# Varying a minibinder against a bacterial cupin domain-containing protein

The target was a bacterial cupin domain-containing protein.

Target sequence: MPEPIFLAQEDRPEPLPIAGFEITVLAEQSQTEGYEIFLQSGPAETGPGPHAHPWDESFYVVSGTVLCGVGDQESLATPGTLVHVPANTTHWYKFGEDGGEMVSMTSSGNASSMYADLSQSDSDRSKFGEIAGMHGQEYR

Starting binder sequence: MTKKIYNDPDNVKRVDVEYKGKNVYVQLALDSNGKIYPFAGDLYDDGSVGFAYFTIEPYEAPSPDDNSLTEEQLEEVVSKFV

In silico complex, binder last:
Amino acid sequence: MPEPIFLAQEDRPEPLPIAGFEITVLAEQSQTEGYEIFLQSGPAETGPGPHAHPWDESFYVVSGTVLCGVGDQESLATPGTLVHVPANTTHWYKFGEDGGEMVSMTSSGNASSMYADLSQSDSDRSKFGEIAGMHGQEYR
Amino acid sequence: MTKKIYNDPDNVKRVDVEYKGKNVYVQLALDSNGKIYPFAGDLYDDGSVGFAYFTIEPYEAPSPDDNSLTEEQLEEVVSKFV
Repeated sequence: MPEPIFLAQEDRPEPLPIAGFEITVLAEQSQTEGYEIFLQSGPAETGPGPHAHPWDESFYVVSGTVLCGVGDQESLATPGTLVHVPANTTHWYKFGEDGGEMVSMTSSGNASSMYADLSQSDSDRSKFGEIAGMHGQEYR
Repeated sequence: MTKKIYNDPDNVKRVDVEYKGKNVYVQLALDSNGKIYPFAGDLYDDGSVGFAYFTIEPYEAPSPDDNSLTEEQLEEVVSKFV
């Protein structure tokens, strides 16, 4: 039986640096029944370009701003905004002028292992497409 | 500069570029306000792509449905990536 989680800010695991921003795993698949939860943060102008994956992804903005594109729609997400990206939907985002911080959630258990692999290769980002593809993420 | 252009039904266009001996793919995301957001990533010899993560300030589209950059704008994007 999985244990409950009480994760204070000072007890968070080490952030995973990816392409200039950071992703911290808050809850991963072995701890849940089919979802993962992350904290994502970064300075201004960091974030992924258009991509898609076979899992749902939601973002909840905690501080700063996040400019998000989902399909053909774009919105500047401010604190308290929920953005939900259905599986296989093209999306991109970048942190706004003062940076940003958001909680993100993914369906299924694929994302945390992909983020770990990407972070381990962050000094040689030429491998990012191969790594993402092995987990089902497609750059559009 | 050598380019190959692809279109995506989600208002994203991909332009593959050779710049100073390096292969780059550029993604252009056109929003409903006529802004084009550029992202750049590495393009490998086998046709696979790296993470597109570089952005700069968006460009104004030539018209509301035209997701195109000029050659000068595209060079600006790619030159800041490499």

Every structure and binding outcome described here was computed, and none was measured.

## 1. Gln27Arg

The Gln27Arg variant's predicted grip on the target was looser than that of the starting design, the first incumbent. On the binder's second strand, Gln27 had rested against target Pro50 and hydrogen-bonded to its backbone. Arginine is longer and charged, and may have been unable to reproduce that fit, although the modelled complex was too uncertain to tell. Gln27 stayed.

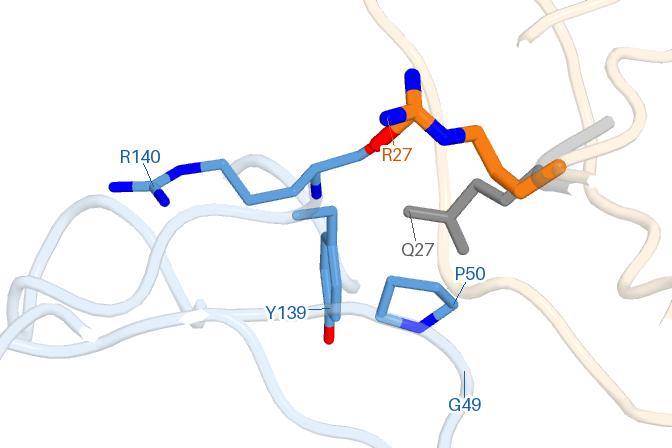
Gln27Arg is shown with the old side chain in gray, the new one in orange, and target Gly49, Pro50, Tyr139 and Arg140 in blue. Dashes in these pictures mark polar contacts in a single prediction; the text goes by what most predictions agree on, which may be fewer bonds.

## 2. Gln27Met

Gln27Met undermined the predicted interaction relative to the incumbent. Methionine is close to glutamine in size but lacks the amide that bonded to the backbone of target Pro50. Again, the binder could not be placed reliably. Together, the two mutations suggested that this position suited a neutral, hydrogen-bonding side chain, and glutamine was kept.

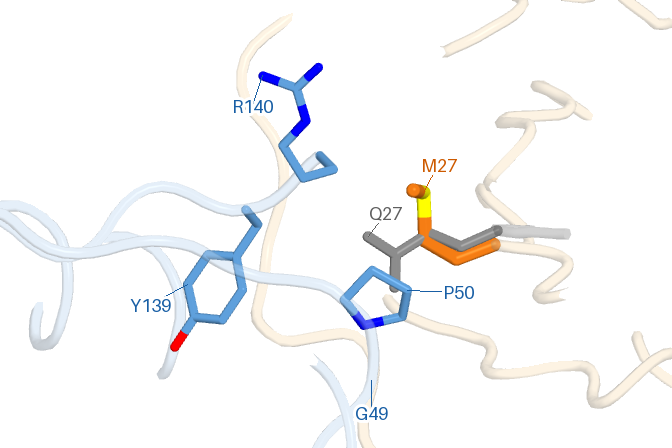
Gln27Met is shown beside target Gly49, Pro50, Tyr139 and Arg140.

## 3. Tyr53Ile

With Tyr53Ile, the binder was predicted to hold the target less firmly. Tyr53, in a binder loop, had lain against target Ala19 and Arg125. The shorter, branched isoleucine perhaps could not cover the same surface, but no dependable structure emerged to check this. The starting design remained the incumbent.

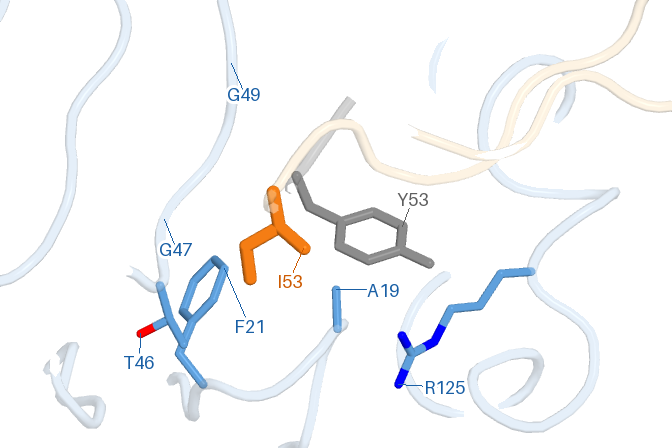
Tyr53Ile appears with target residues including Ala19, Phe21 and Arg125.

## 4. Asp10Arg

The Asp10Arg variant's modelled engagement with the target remained about steady. In a binder loop, Asp10 had touched target Gly71 and Thr90, forming a hydrogen bond to the latter. Arginine found no lasting partner, while binder Tyr44 gained contact with target Arg125. Since even a charge reversal was tolerated, the aspartate's contacts probably contributed little. The mutation was not carried forward.

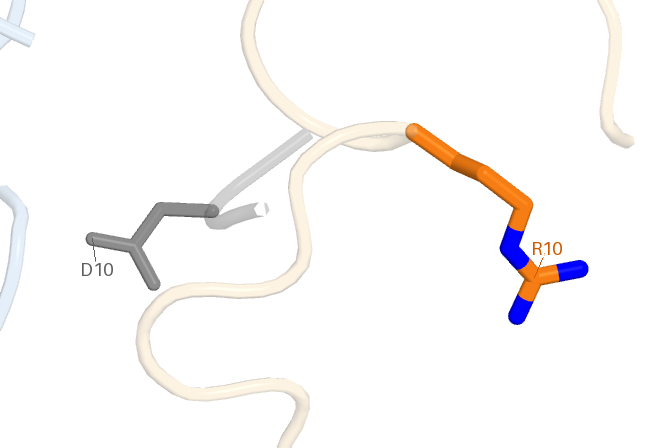
Asp10Arg is shown with the old binder laid onto the new pose and no target residue near enough to draw.

## 5. Asp31Met

The Asp31Met variant was predicted to bind more tightly than the incumbent. On the binder's second strand, Asp31 had contacted only target Glu74, another acidic residue. Methionine kept that contact and also reached target Gly69, Asp72, Gln73 and Trp92. It plausibly helped both by removing a negative charge from an acidic neighbourhood and by laying a flexible, nonpolar chain against the tryptophan.

Other contacts shifted too. Binder Asp10 formed a salt bridge with target Arg140 and binder Asn11 bonded to the backbone of target Gly71, while binder Ala29 drew away from target Trp92. This variant became the incumbent.

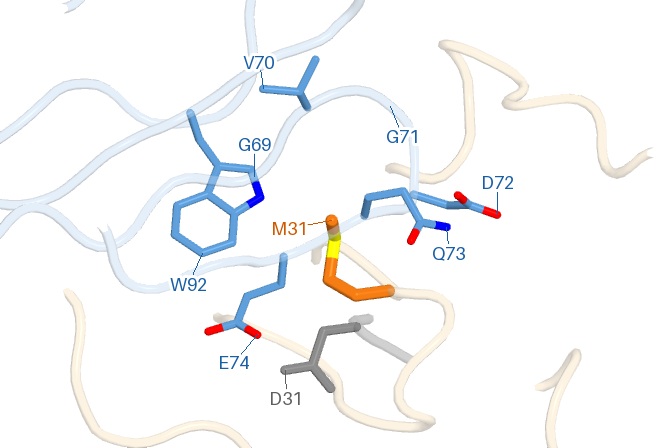
Asp31Met is shown with the target stretch from Gly69 to Glu74 and with target Trp92.

## 6. Ala29Tyr

The Ala29Tyr variant's predicted grip was far looser than the incumbent's. Ala29, on the second strand, had only grazed target Pro50 and Trp92. Tyrosine pressed against target Pro50 and Thr90, but binder Val12 lost its contacts with target Pro50 and Arg140, and binder Asn11 lost its bond to target Gly71. The large ring seemed to crowd out its neighbours, a reminder that a light contact need not mean spare room. Ala29 was retained.

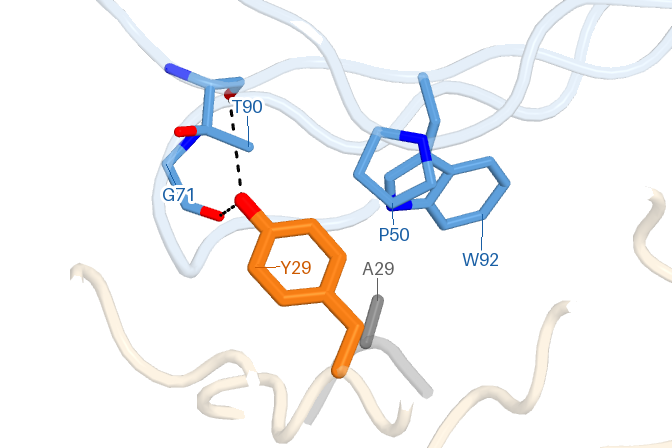
Ala29Tyr appears among target Pro50, Gly71, Thr90 and Trp92.

## 7. Asn11Gly

Asn11Gly left the computed interaction essentially undisturbed. Removing this loop side chain removed its hydrogen bond to the backbone of target Gly71, and binder Met31 slipped away from target Gly69 and Gln73. Meanwhile, binder Tyr37 gained a hydrogen bond to target Glu74. The changes may have balanced, or each may have mattered little. The incumbent stood.

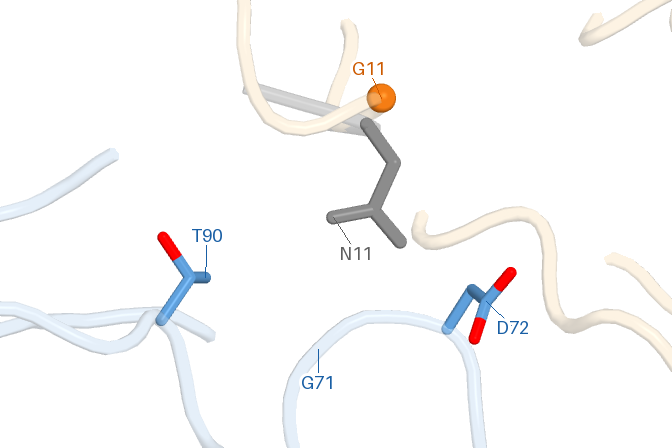
Asn11Gly is shown near target Gly71, Asp72 and Thr90.

## 8. Met31His

With Met31His, the binder was expected to hold the target far less firmly. Methionine had fitted against target Trp92, Gly69 and the run from Asp72 to Glu74, whereas the histidine variant gave no trustworthy arrangement of the two proteins. Histidine also lacks aspartate's negative charge, so methionine's advantage probably involved its shape and nonpolar character as well. Met31 stayed.

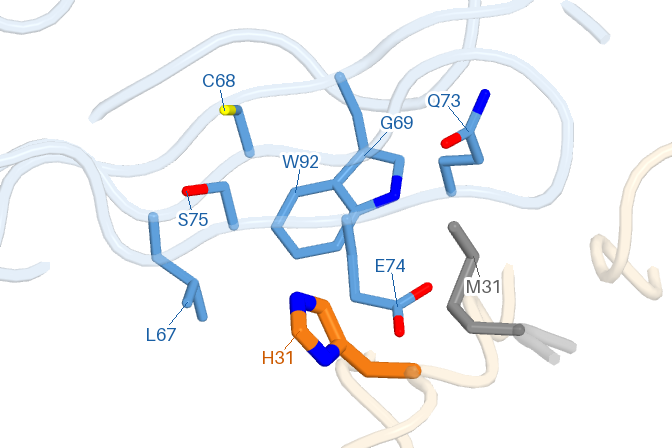
Met31His appears with target residues including Leu67, Gly69, Gln73, Glu74 and Trp92.

## 9. Asn33Ser

Asn33Ser gave tighter predicted binding than the incumbent. Asn33, in a binder loop, had only brushed target Glu74, but serine hydrogen-bonded to it. Binder Tyr37 also bonded to that glutamate, while binder Met31 lost contact with target Gly69. A hydroxyl is a good partner for a carboxylate, and because the Tyr37 bond had appeared with Asn11Gly without a net benefit, serine's own bond seemed the likelier cause. Ser33 joined Met31 in the new incumbent.

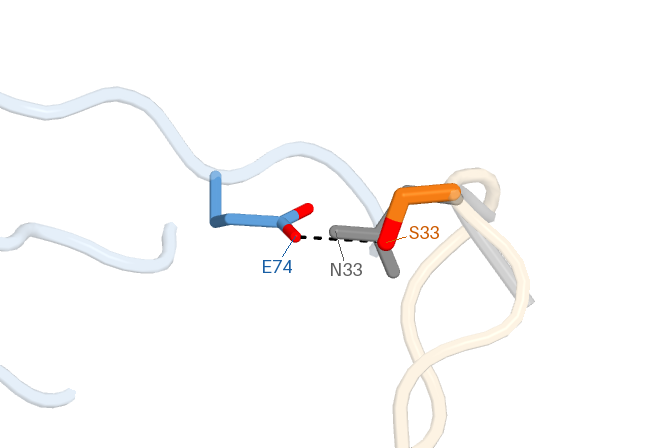
Asn33Ser is shown beside target Glu74.

## 10. Ala52Pro

The Ala52Pro variant's modelled engagement with the target intensified greatly. Ala52, in a binder loop, had made a backbone-to-backbone hydrogen bond with target Gly49. Proline preserved it and added packing against target Gly49 and Tyr139. Its ring restricts the backbone, so it may also have held the loop in a shape suited to binding.

Among the surrounding changes, binder Tyr53 gained a hydrogen bond to target Arg125, binder Gln27 reached target Arg140, and binder Phe51 exchanged contact with target Tyr139 for Gly47. Pro52 was carried forward with Met31 and Ser33.

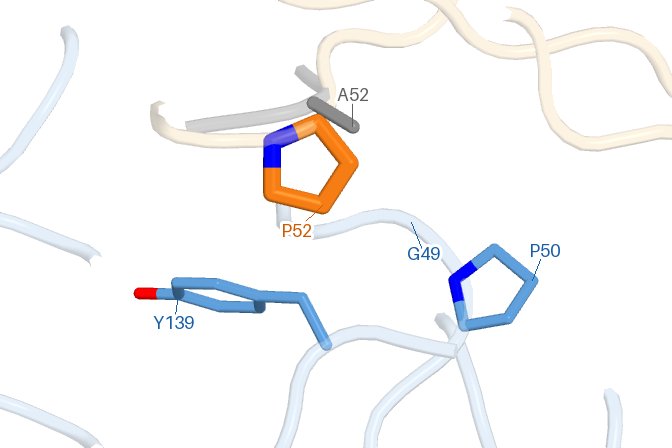
Ala52Pro appears with target Gly49, Pro50 and Tyr139.

## 11. Tyr6Val

The Tyr6Val variant's predicted grip was about as tight as the incumbent's. Neither residue made a persistent target contact from this loop position, which probably explained why losing an aromatic ring mattered so little. The mutation was not adopted.

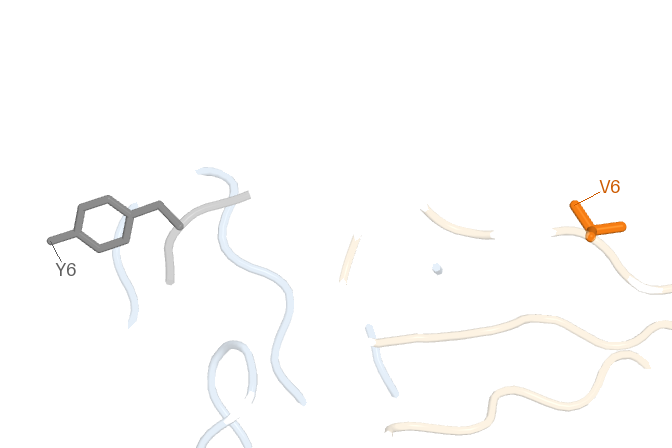
Tyr6Val is shown with the old binder superimposed on the new pose and no target residue close enough to include.

## 12. Phe51Val

Phe51Val severely undermined the predicted interaction. From its binder loop, Phe51 had nestled among target Ala19, Phe21, Gly47, Pro48 and Phe128, a largely nonpolar pocket. Valine touched only target Phe128 and Tyr139. Binder Val49 also lost its backbone bond to target Gly129, and binder Pro52 its packing against target Gly49. Valine was apparently too small to fill the pocket and anchor the loop, and new contacts elsewhere with target Arg125 and Arg140 did not compensate. Phe51 was kept.

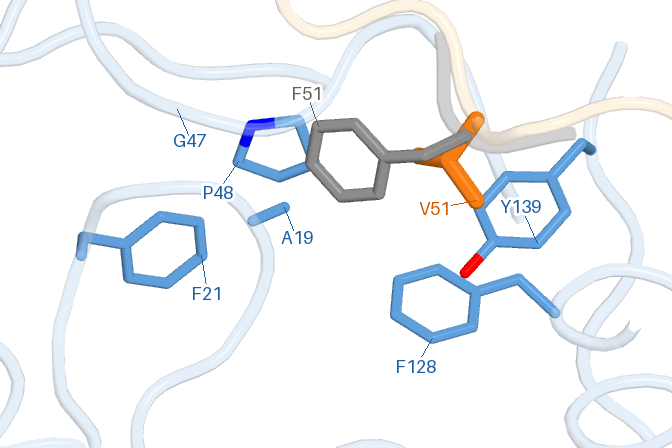
Phe51Val is shown among target Ala19, Phe21, Gly47, Pro48, Phe128 and Tyr139.

## 13. Tyr53Trp

With Tyr53Trp, the binder was predicted to hold the target much less firmly. In the incumbent, Tyr53 hydrogen-bonded to target Arg125. Tryptophan lay against target Ala19 and Arg125 without that bond, while binder Ser32 gained contact with target Asp72. Both the smaller isoleucine and the larger tryptophan had now fallen short, suggesting that the site suited tyrosine's particular shape and hydroxyl group. Tyr53 remained.

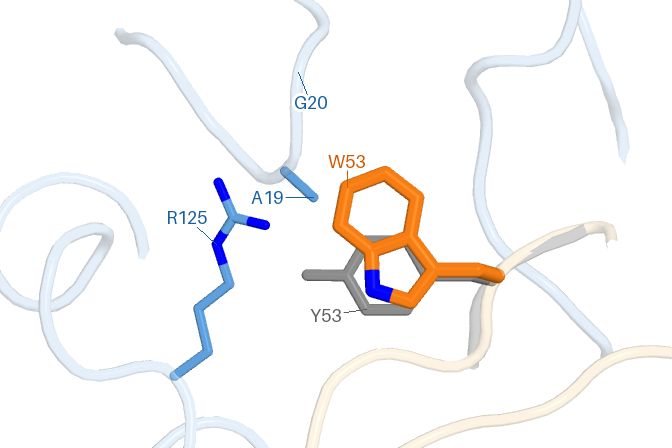
Tyr53Trp appears beside target Ala19, Gly20 and Arg125.

## 14. Pro9Gln

The Pro9Gln variant's computed engagement stayed roughly level. Pro9, in a binder loop, had no stable contact with the target, whereas glutamine reached target Arg140. A touch between two flexible, polar side chains may have been worth little, and the incumbent was unchanged.

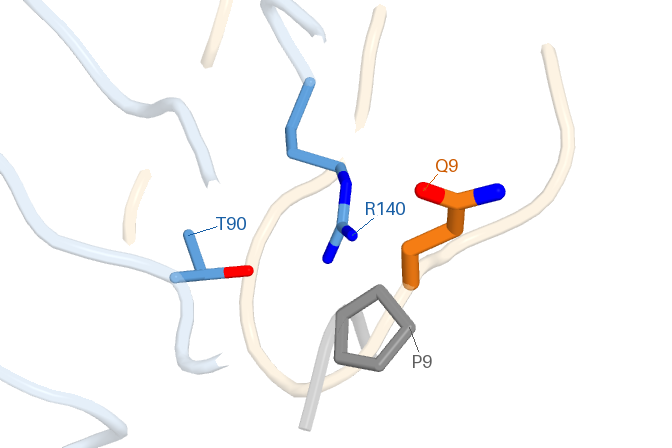
Pro9Gln is shown near target Thr90 and Arg140.

## 15. Val12Leu

The Val12Leu variant was predicted to bind more loosely than the incumbent. On the binder's first strand, both residues leaned on target Pro50. With leucine, however, binder Gln27 lost its packing and hydrogen bond to that proline, and binder Val49 lost its backbone bond to target Gly129. The extra bulk appeared to displace Gln27, at a cost that new packing by binder Phe51, Pro52 and Phe54 did not repay. Val12 stayed.

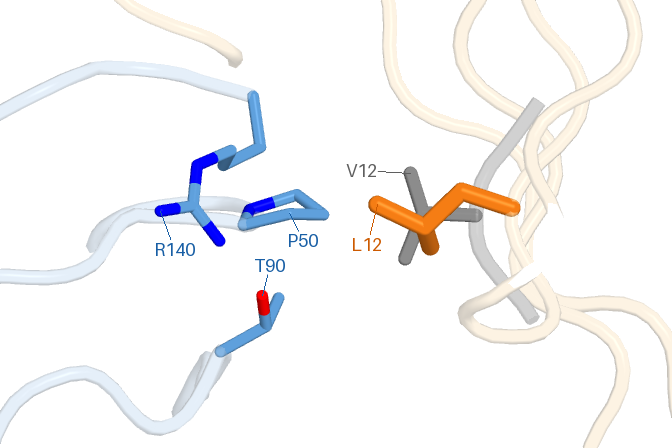
Val12Leu appears with target Pro50, Thr90 and Arg140.

## 16. Lys35Asn

The Lys35Asn variant's predicted grip was not appreciably tighter or looser than before. Lys35, on the binder's third strand, had scarcely reached target Glu74, while asparagine hydrogen-bonded to it. That glutamate already had partners in binder Ser33 and Tyr37, so another bond may have added little, or merely offset the loss of lysine's positive charge. The incumbent was retained.

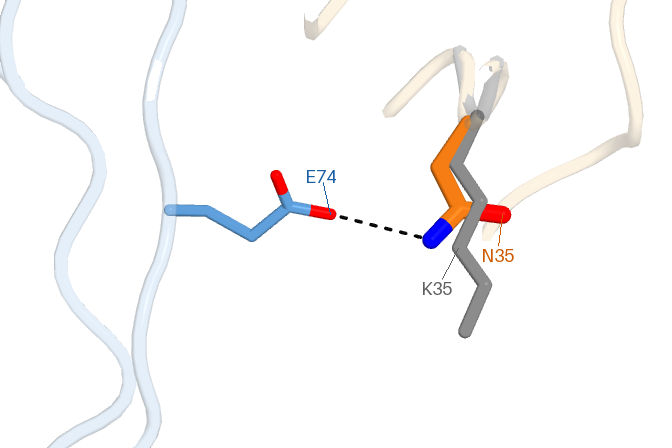
Lys35Asn is shown beside target Glu74.

## What the target wanted from a binder

The best design carried Asp31Met, Asn33Ser and Ala52Pro. Its interface was modelled with confidence, and its predicted binding was far stronger than that of the starting design.

Final binder sequence: MTKKIYNDPDNVKRVDVEYKGKNVYVQLALMSSGKIYPFAGDLYDDGSVGFPYFTIEPYEAPSPDDNSLTEEQLEEVVSKFV

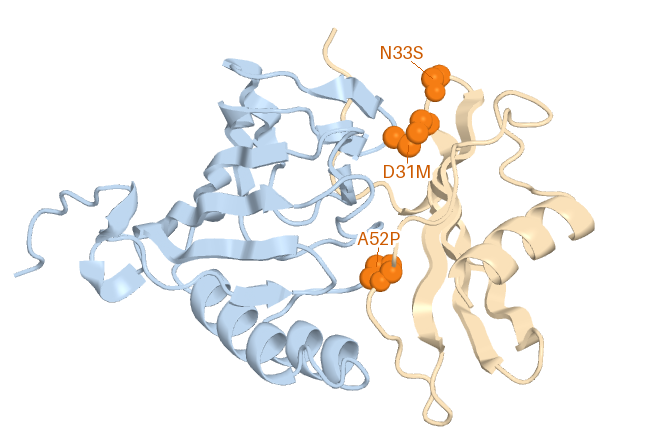
The whole final complex is shown with the target in pale blue, the binder in pale orange, and the side chains that differ from the start as orange spheres.

The predictions favored a binder loop with a large aromatic residue at position 51 for the pocket lined by target Phe21 and Phe128, proline at 52 against target Gly49 and Tyr139, and tyrosine at 53 bonding to target Arg125. Around target Pro50, they favored glutamine's neutral amide at binder position 27, with compact neighbours at 12 and 29. Near target Trp92 and Glu74, they favored flexible, nonpolar methionine at 31 and a small hydroxyl side chain at 33. Binder Tyr37 and Phe39 also lay against target Trp92, although neither was varied.

The predictions argued against added bulk at binder positions 12 and 29, arginine or methionine at 27, aspartate or histidine at 31, a small side chain at 51, and isoleucine or tryptophan at 53. The mutations tried at 6, 9, 10, 11 and 35 made little difference to predicted binding, even where they added or removed a hydrogen bond.